The starting design was a 76-residue minibinder of strands and helices, and it had no well-defined position on its target, an acyl-CoA thioesterase from a Clostridiaceae bacterium. All structures and outcomes here were computed predictions, untested by experiment.

Target: MGEQNDIPGVPDARDFSSERDHGAMVKKRSDSHTEHVQIVMYRHTNGSGRLFGGALLEMIDVVGAICARRHAENQVTTVAIDHLSFRAPAELNSTILLVSEIDSVGNTSMKVRVSTFVETLDGKREEINIAYLTYVALDDNNCPTRVPRLLEDLPGGEGSRT

Starting design: MKVIITFWVEEEHIEEVKKALKNFLKESGLEVEKIEVYKKDGDNYLSIEFYSDGSISISFLRALVEAVEDFMEERR

Structure prediction before any mutation:
């Protein structure tokens, strides 16, 4: 099933009321950019004094899902985590910043990059984790549904005119 | 689906962590595609790569990561 059962690109005029088909929409990558700031609390460390990778994974999935949901304008589900790199620990009471952005989109899927930084009190950031997650958008029947295209992927997309 | 996970690892734990990861994945029905140990800026890293033909849950990945962290936390 490689395509919709319709002519791609331009929806039929009679389908405008059903054209909440988000596949015809175009959105900028920046429209879904999502940041989350969290202080590492005792519960995140299980008494070890350092952020556990499992607790971080849950934060990553939430932030990534919000980014994907903002792009899709539908519910989403996580279907894969295909890259996860723990580069450095984060200590209790550290400020961490999770930043997510759409990396690429498929027909019904979105690949989201989530970067995690430790932010020092002077505002400098050091990257401690990178993850790539794939989400699929779901319609009201929990079936995969099309997602908007990225403006940055289109020929002649909105370039800066300054 | 290819999954790559990289851990900072104490030198004294590298071989035991490698074995534990292989056993964890094997018991979960997954086969290790590649394990790489390398040093960068004086620190040791272990990278493990495997394929899954099904979904891999967050709770599974959490258990894998926590097993590595628990193991390294307790040993000398």
């Amino acid at each position: 099933m490689g395509e919709q059962n319709d002519i791609p690109g331009v929806p039929d005029a009679r389908d405008f009321s059903s054209e909440r088909d988000h596949g015809a929409m175009v959105k900028k990558r920046s429209d879904s950019h999502t940041e989350h700031v969290q202080i590492v609390m005792y519960r995140h460390t299980n008494g070890s004094g350092r952020l556990f990778g499992g607790a971080l994974l849950e934060m990553i999935d939430v932030v990534g899902a919000i980014c994907a949901r903002r792009h899709a304008e539908n519910q989403v589900t996580t279907v894969a985590i295909d890259h996860l790199s723990f580069r450095a620990p984060a200590e209790l009471n550290s400020t961490i910043l999770l930043v997510s952005e759409i990396d690429s989109v498929g027909n019904t899927s979105m690949k989201v990059r989530v970067s995690t930084f430790v932010e020092t009190l002077d505002g400098k950031r050091e990257e401690i984790n990178i993850a790539y997650l794939t989400y699929v958008a779901l319609d009201d029947n929990n079936c995969p549904t099309r997602v908007p295209r990225l403006l940055e992927d289109l020929p002649g997309g909105e370039g800066s005119r300054t | 689906m290819k999954v790559i996970i990289t851990f900072w690892v104490e030198e004294e734990h590298i071989e035991e962590v490698k074995k534990a990861l292989k056993n964890f994945l094997k018991e979960s029905g997954l086969e290790v595609e590649k394990i790489e140990v390398y040093k960068k800026d004086g620190d040791n890293y272990l990278s493990i790569e495997f394929y899954s033909d099904g979904s891999i849950s967050i709770s599974f990945l959490r258990a894998l990561v926590e097993a590595v962290e628990d193991f390294m936390e307790e040993r000398r």

V3R and T6Y in the binder's first strand, with Y45W in its third, were predicted to be unfavorable for binding. The binder remained unplaced, so no contacts could explain the loss.

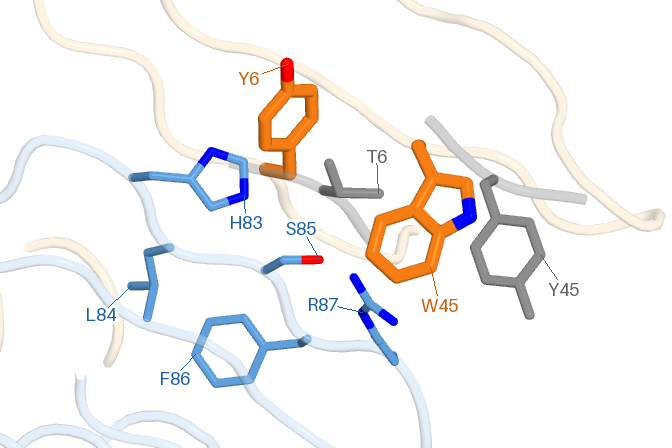
T6Y and Y45W near target residues His83 to Arg87, with old side chains gray, new ones orange and the target blue. Each close-up shows one of several predicted models, with close polar atoms joined by dashes; the text counts only contacts that most of the models share.

For R62K, E69P and E73Y, in and after the second helix, the predicted verdict was neutral. Lys62 formed a salt bridge with target Glu58 and Tyr73 lay against target Phe86, while Pro69 made no lasting contact. The starting design was retained.

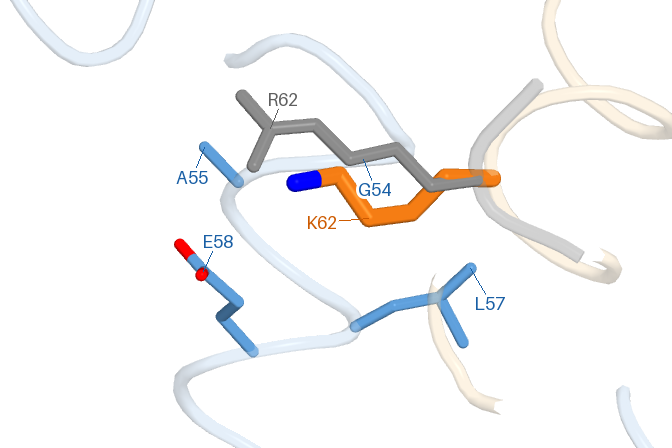
R62K with target Gly54, Ala55, Leu57 and Glu58.

After K2R in the first strand and E66R in the second helix, expected affinity was level with the start. The added positive charge left the binder's position unresolved.

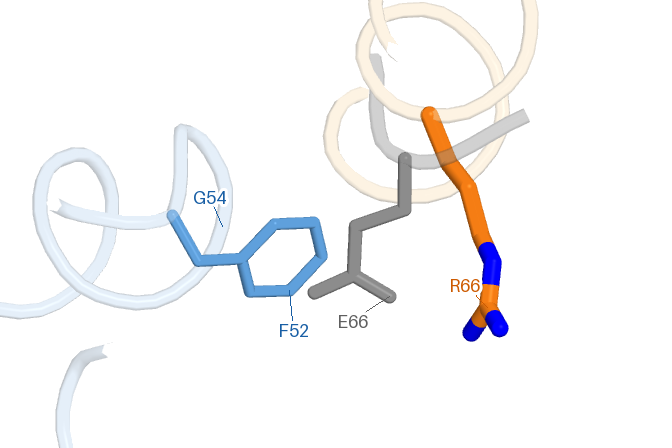
E66R with target Phe52 and Gly54.

D43Y in the third strand and E69D in the second helix were predicted to be highly favorable. The binder now docked, its first strand pairing with the target's strand at Asp82 to Phe86. Tyr43 rested on target Ala88 and Pro89, a nonpolar patch better suited to a ring than a carboxylate. Asp69 met target Phe52 and hydrogen-bonded to the backbone of Gly53 and Gly54, where a target helix begins and amides can welcome an acid. Either mutation or both could have been responsible, and this variant became the best design so far.

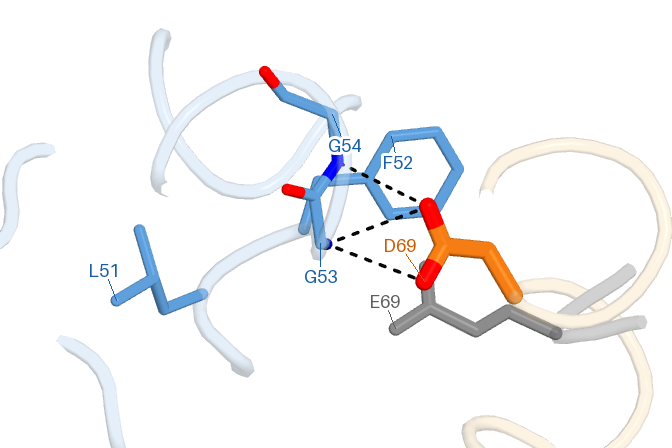
E69D with target Leu51, Phe52, Gly53 and Gly54.

For I4V, Y43L and the loop mutation I56V, the computed verdict was strongly unfavorable. Val4 kept its backbone bonds to target Asp82 and Leu84, and position 56 stayed peripheral. Leu43 gave up target Ala88 and Pro89 and only grazed Arg87, making the missing ring the likeliest cause.

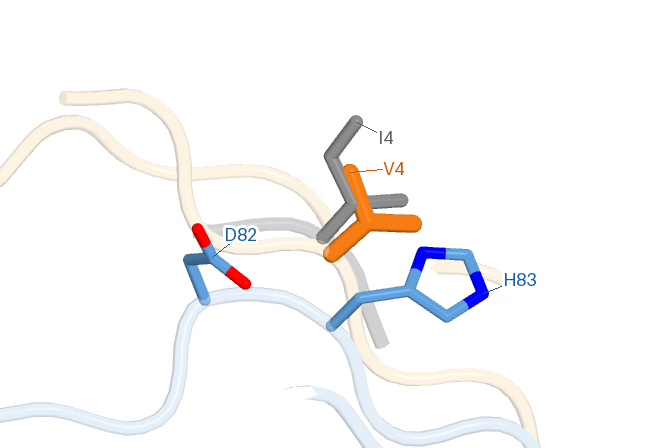
I4V with target Asp82 and His83.

After T6M and Y43L, the binder was expected to lose affinity. Met6 preserved the threonine's backbone bonds to target Leu84 and Phe86 and its contact with Ser85. Leu43 again fell short of the Ala88 and Pro89 patch, and binder Glu73 lost a hydrogen bond to target Ser48.

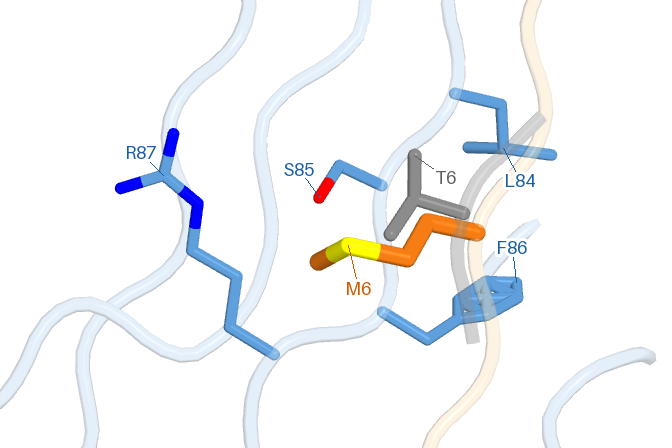
T6M with target Leu84, Ser85, Phe86 and Arg87.

I58L, L61E and D69E, all in the second helix, were predicted to be very unfavorable. Leu58 kept its neighbors and added target Leu57, but Glu61 put a charge against nonpolar target Ile81. Glu69, one methylene longer than aspartate, lost the bonds to the target's glycine backbone. Either acid could have been costly.

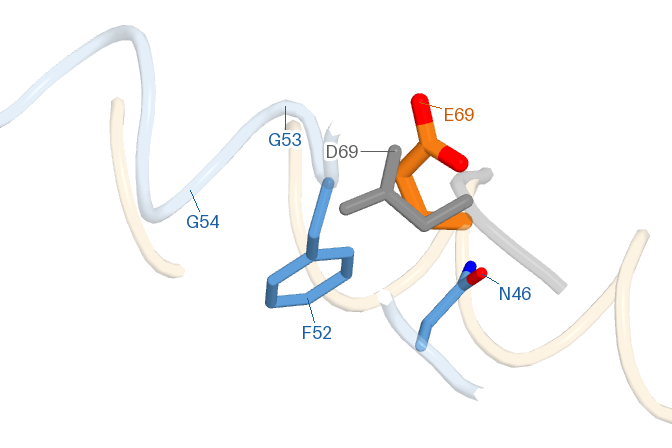
D69E with target Asn46, Phe52, Gly53 and Gly54.

With Y45F and the loop mutation S55D, the predicted verdict was unfavorable. Phe45 still leaned on target Arg87 but had no hydroxyl to bond to its backbone, and Asp55 lost the serine's bond to the backbone of target Val79. Both hydroxyls may have mattered.

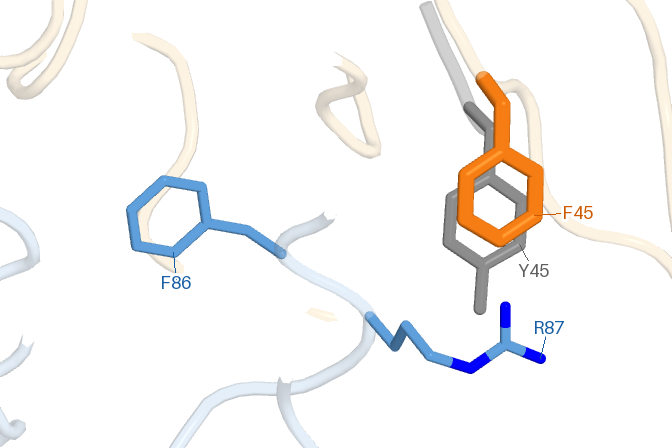
Y45F with target Phe86 and Arg87.

After T6F, W8F and R75E, modelled affinity fell sharply, and the binder no longer had a clear position. Trp8 had spread across target Arg50 and Phe86 to Pro89, which a smaller ring might cover poorly. Phe6 also added bulk beside target Ser85, whereas Arg75 had made no lasting contact.

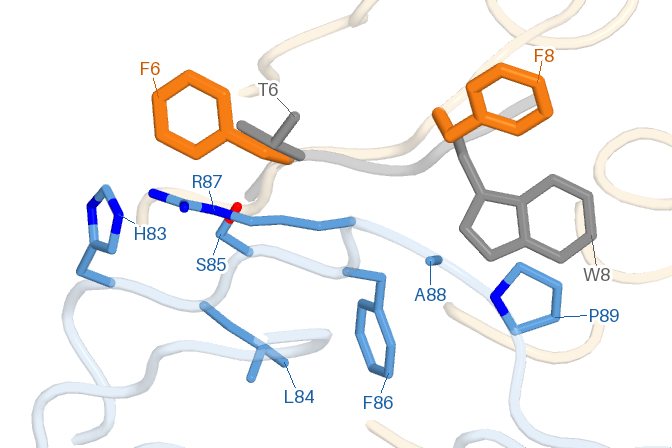
W8F and T6F with target residues His83 to Pro89.

K2R, V3R and D69K were predicted to be strongly unfavorable, and docking again became uncertain. Lysine could not accept hydrogen bonds from the target's glycine amides as Asp69 had. Replacing Val3, which had rested against target Asp82, may have added to the damage.

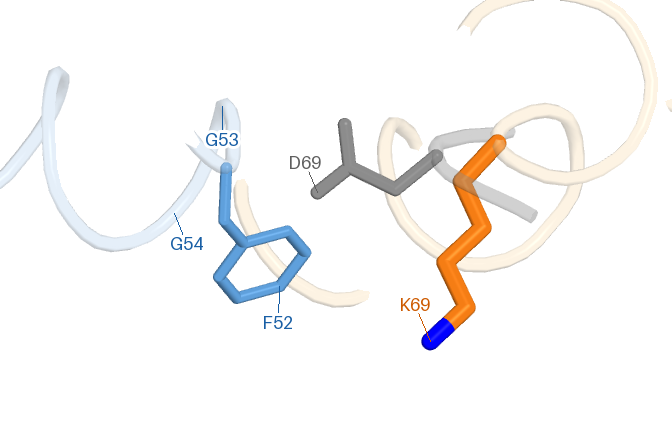
D69K with target Phe52, Gly53 and Gly54.

For T6E, L61M and R62L, the computed verdict was highly favorable. Glu6 kept the strand pairing and added a hydrogen bond to target Ser85 and a salt bridge to Arg87. Met61 reached beyond target Ile81 to Leu57 and Leu84, apparently filling that nonpolar surface better. Leu62 surrendered a salt bridge to target Glu58 but lay over Gly54 and Leu57, and binder Ile56 gained a backbone bond to target Ile81. The three mutations were carried forward together in the new best design so far.

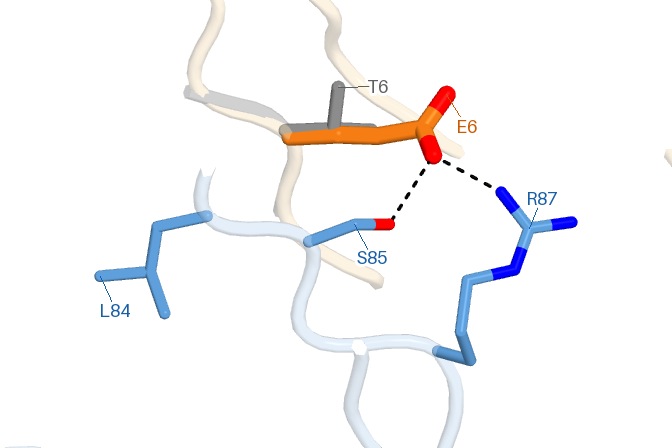
T6E with target Leu84, Ser85 and Arg87.

After I56Q and V65P, a large loss in affinity was expected. Gln56 dropped the backbone bond to target Ile81, and Pro65 lost the valine's contact with target Phe86. Binder residues 58 and 61 also shifted, consistent with proline distorting the second helix.

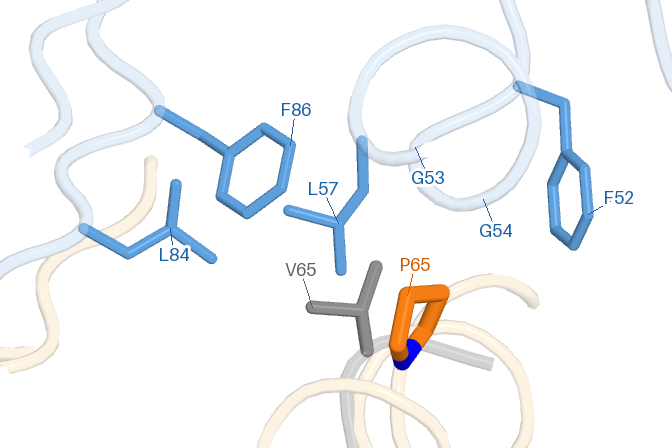
V65P with target Phe52, Gly53, Gly54, Leu57, Leu84 and Phe86.

K2R, I4V and I56V were predicted to be neutral and were not kept. Arg2, like the lysine, only brushed target Asp82. Both valines retained their backbone bonds, suggesting that the extra carbon of isoleucine mattered little.

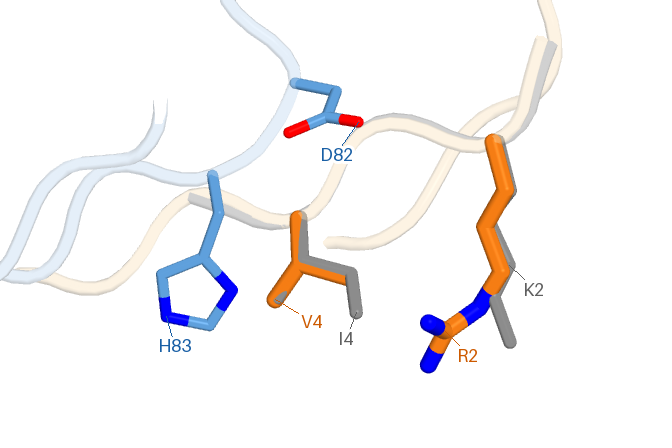
I4V and K2R with target Asp82 and His83.

For V3L, Y43L and L62S, the predicted verdict was very unfavorable. Leu3 still met target Asp82, but small, polar Ser62 left target Gly54 and Glu58 and scarcely reached Leu57. Leu43 once more missed target Ala88 and Pro89, a recurring defect, though Y43L was never tried alone.

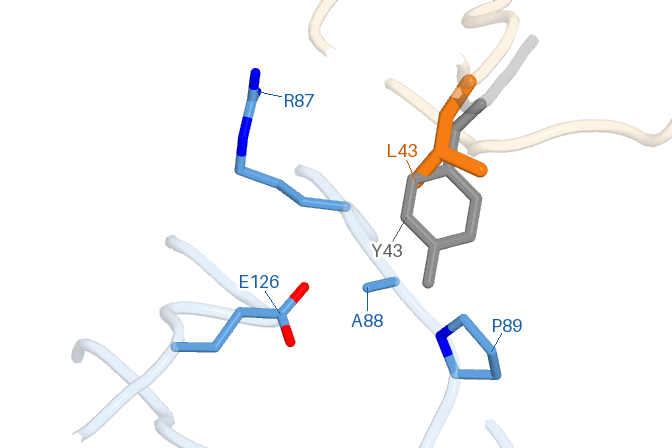
Y43L with target Arg87, Ala88, Pro89 and Glu126.

After I4A, Y45E and I58Q, computed affinity dropped steeply and the binder lost its defined placement. Ile4 had contacted target His83, Tyr45 had held Arg87, and Ile58 had covered Leu57, Asp61 and Ile81. Exchanging all three for small or polar residues probably removed too much packing.

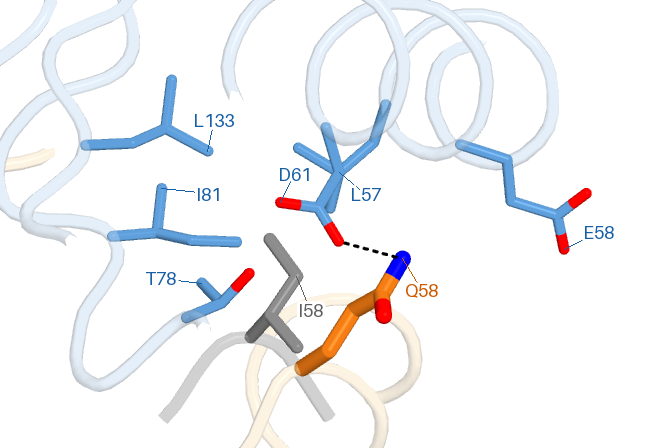
I58Q with target Leu57, Glu58, Asp61, Thr78, Ile81 and Leu133.

I5V, I56V and E16A, the last in the first helix, were predicted to be favorable, giving a new best design so far. The contacts did not explain the gain. Val5 still only skimmed target Leu84, Val56 kept its backbone bond to target Ile81, and position 16 stayed off the interface.

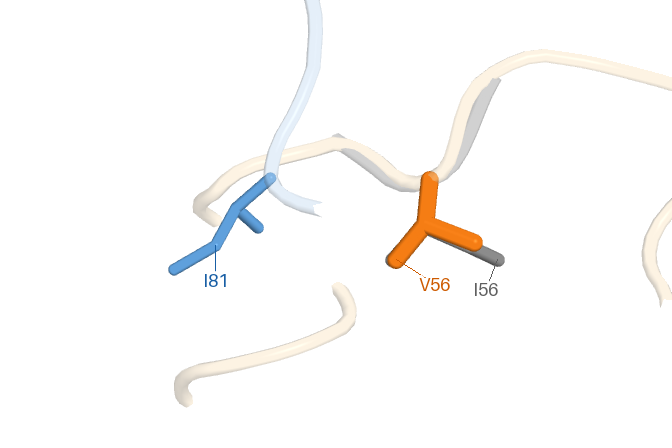
I56V with target Ile81.

For K40R in the second strand, F60E in the second helix and R76S at the C-terminus, the predicted verdict was unfavorable. Lys40 had sat near the like-charged target Arg87, and none of the new residues contacted the target steadily. The interface offered no clear cause, although losing Phe60 may have disturbed the binder's own fold.

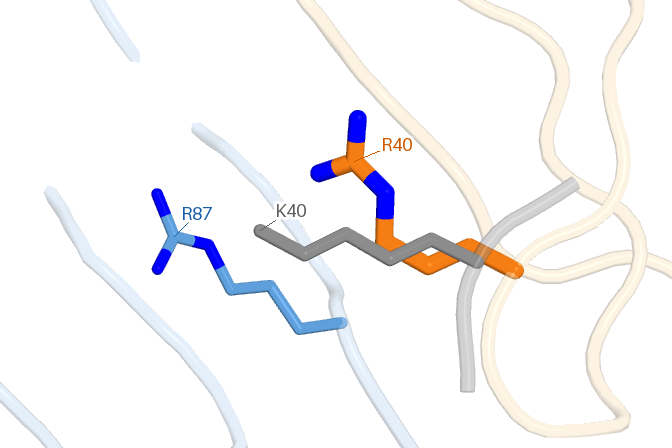
K40R with target Arg87.

The best design overall carried I5V, T6E, E16A, D43Y, I56V, L61M, R62L and E69D. It had a confidently modelled interface and was predicted to bind far better than the start.

Final design: MKVIVEFWVEEEHIEAVKKALKNFLKESGLEVEKIEVYKKDGYNYLSIEFYSDGSVSISFMLALVEAVDDFMEERR

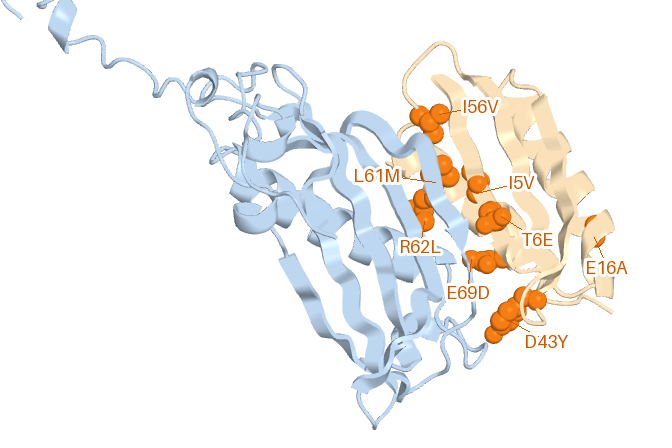
The final complex, with the target pale blue, the binder pale orange and side chains that differ from the start as orange spheres.

Overall, the predictions favored a binder that paired with the target's exposed strand, through the backbone of binder residues 4, 6 and 8 against target Asp82, Leu84 and Phe86, and of residue 56 against Ile81. Around target Arg87, Ala88 and Pro89, they favored an acid at binder position 6, a large aromatic at 8, and tyrosines at 43 and 45. The binder's second helix did best with nonpolar side chains at 58, 61, 62 and 65, covering the surface around target Leu57, Ile81, Leu84 and Phe86, and a short acid at 69 for the Gly53 backbone. Valine was tolerated at 4 and 56. Judging from mutations made in combination, the things to avoid were smaller rings or no ring at 8 and 43, loss of the Tyr45 hydroxyl, polar residues or proline on the helix's nonpolar face, and a longer or positive side chain at 69.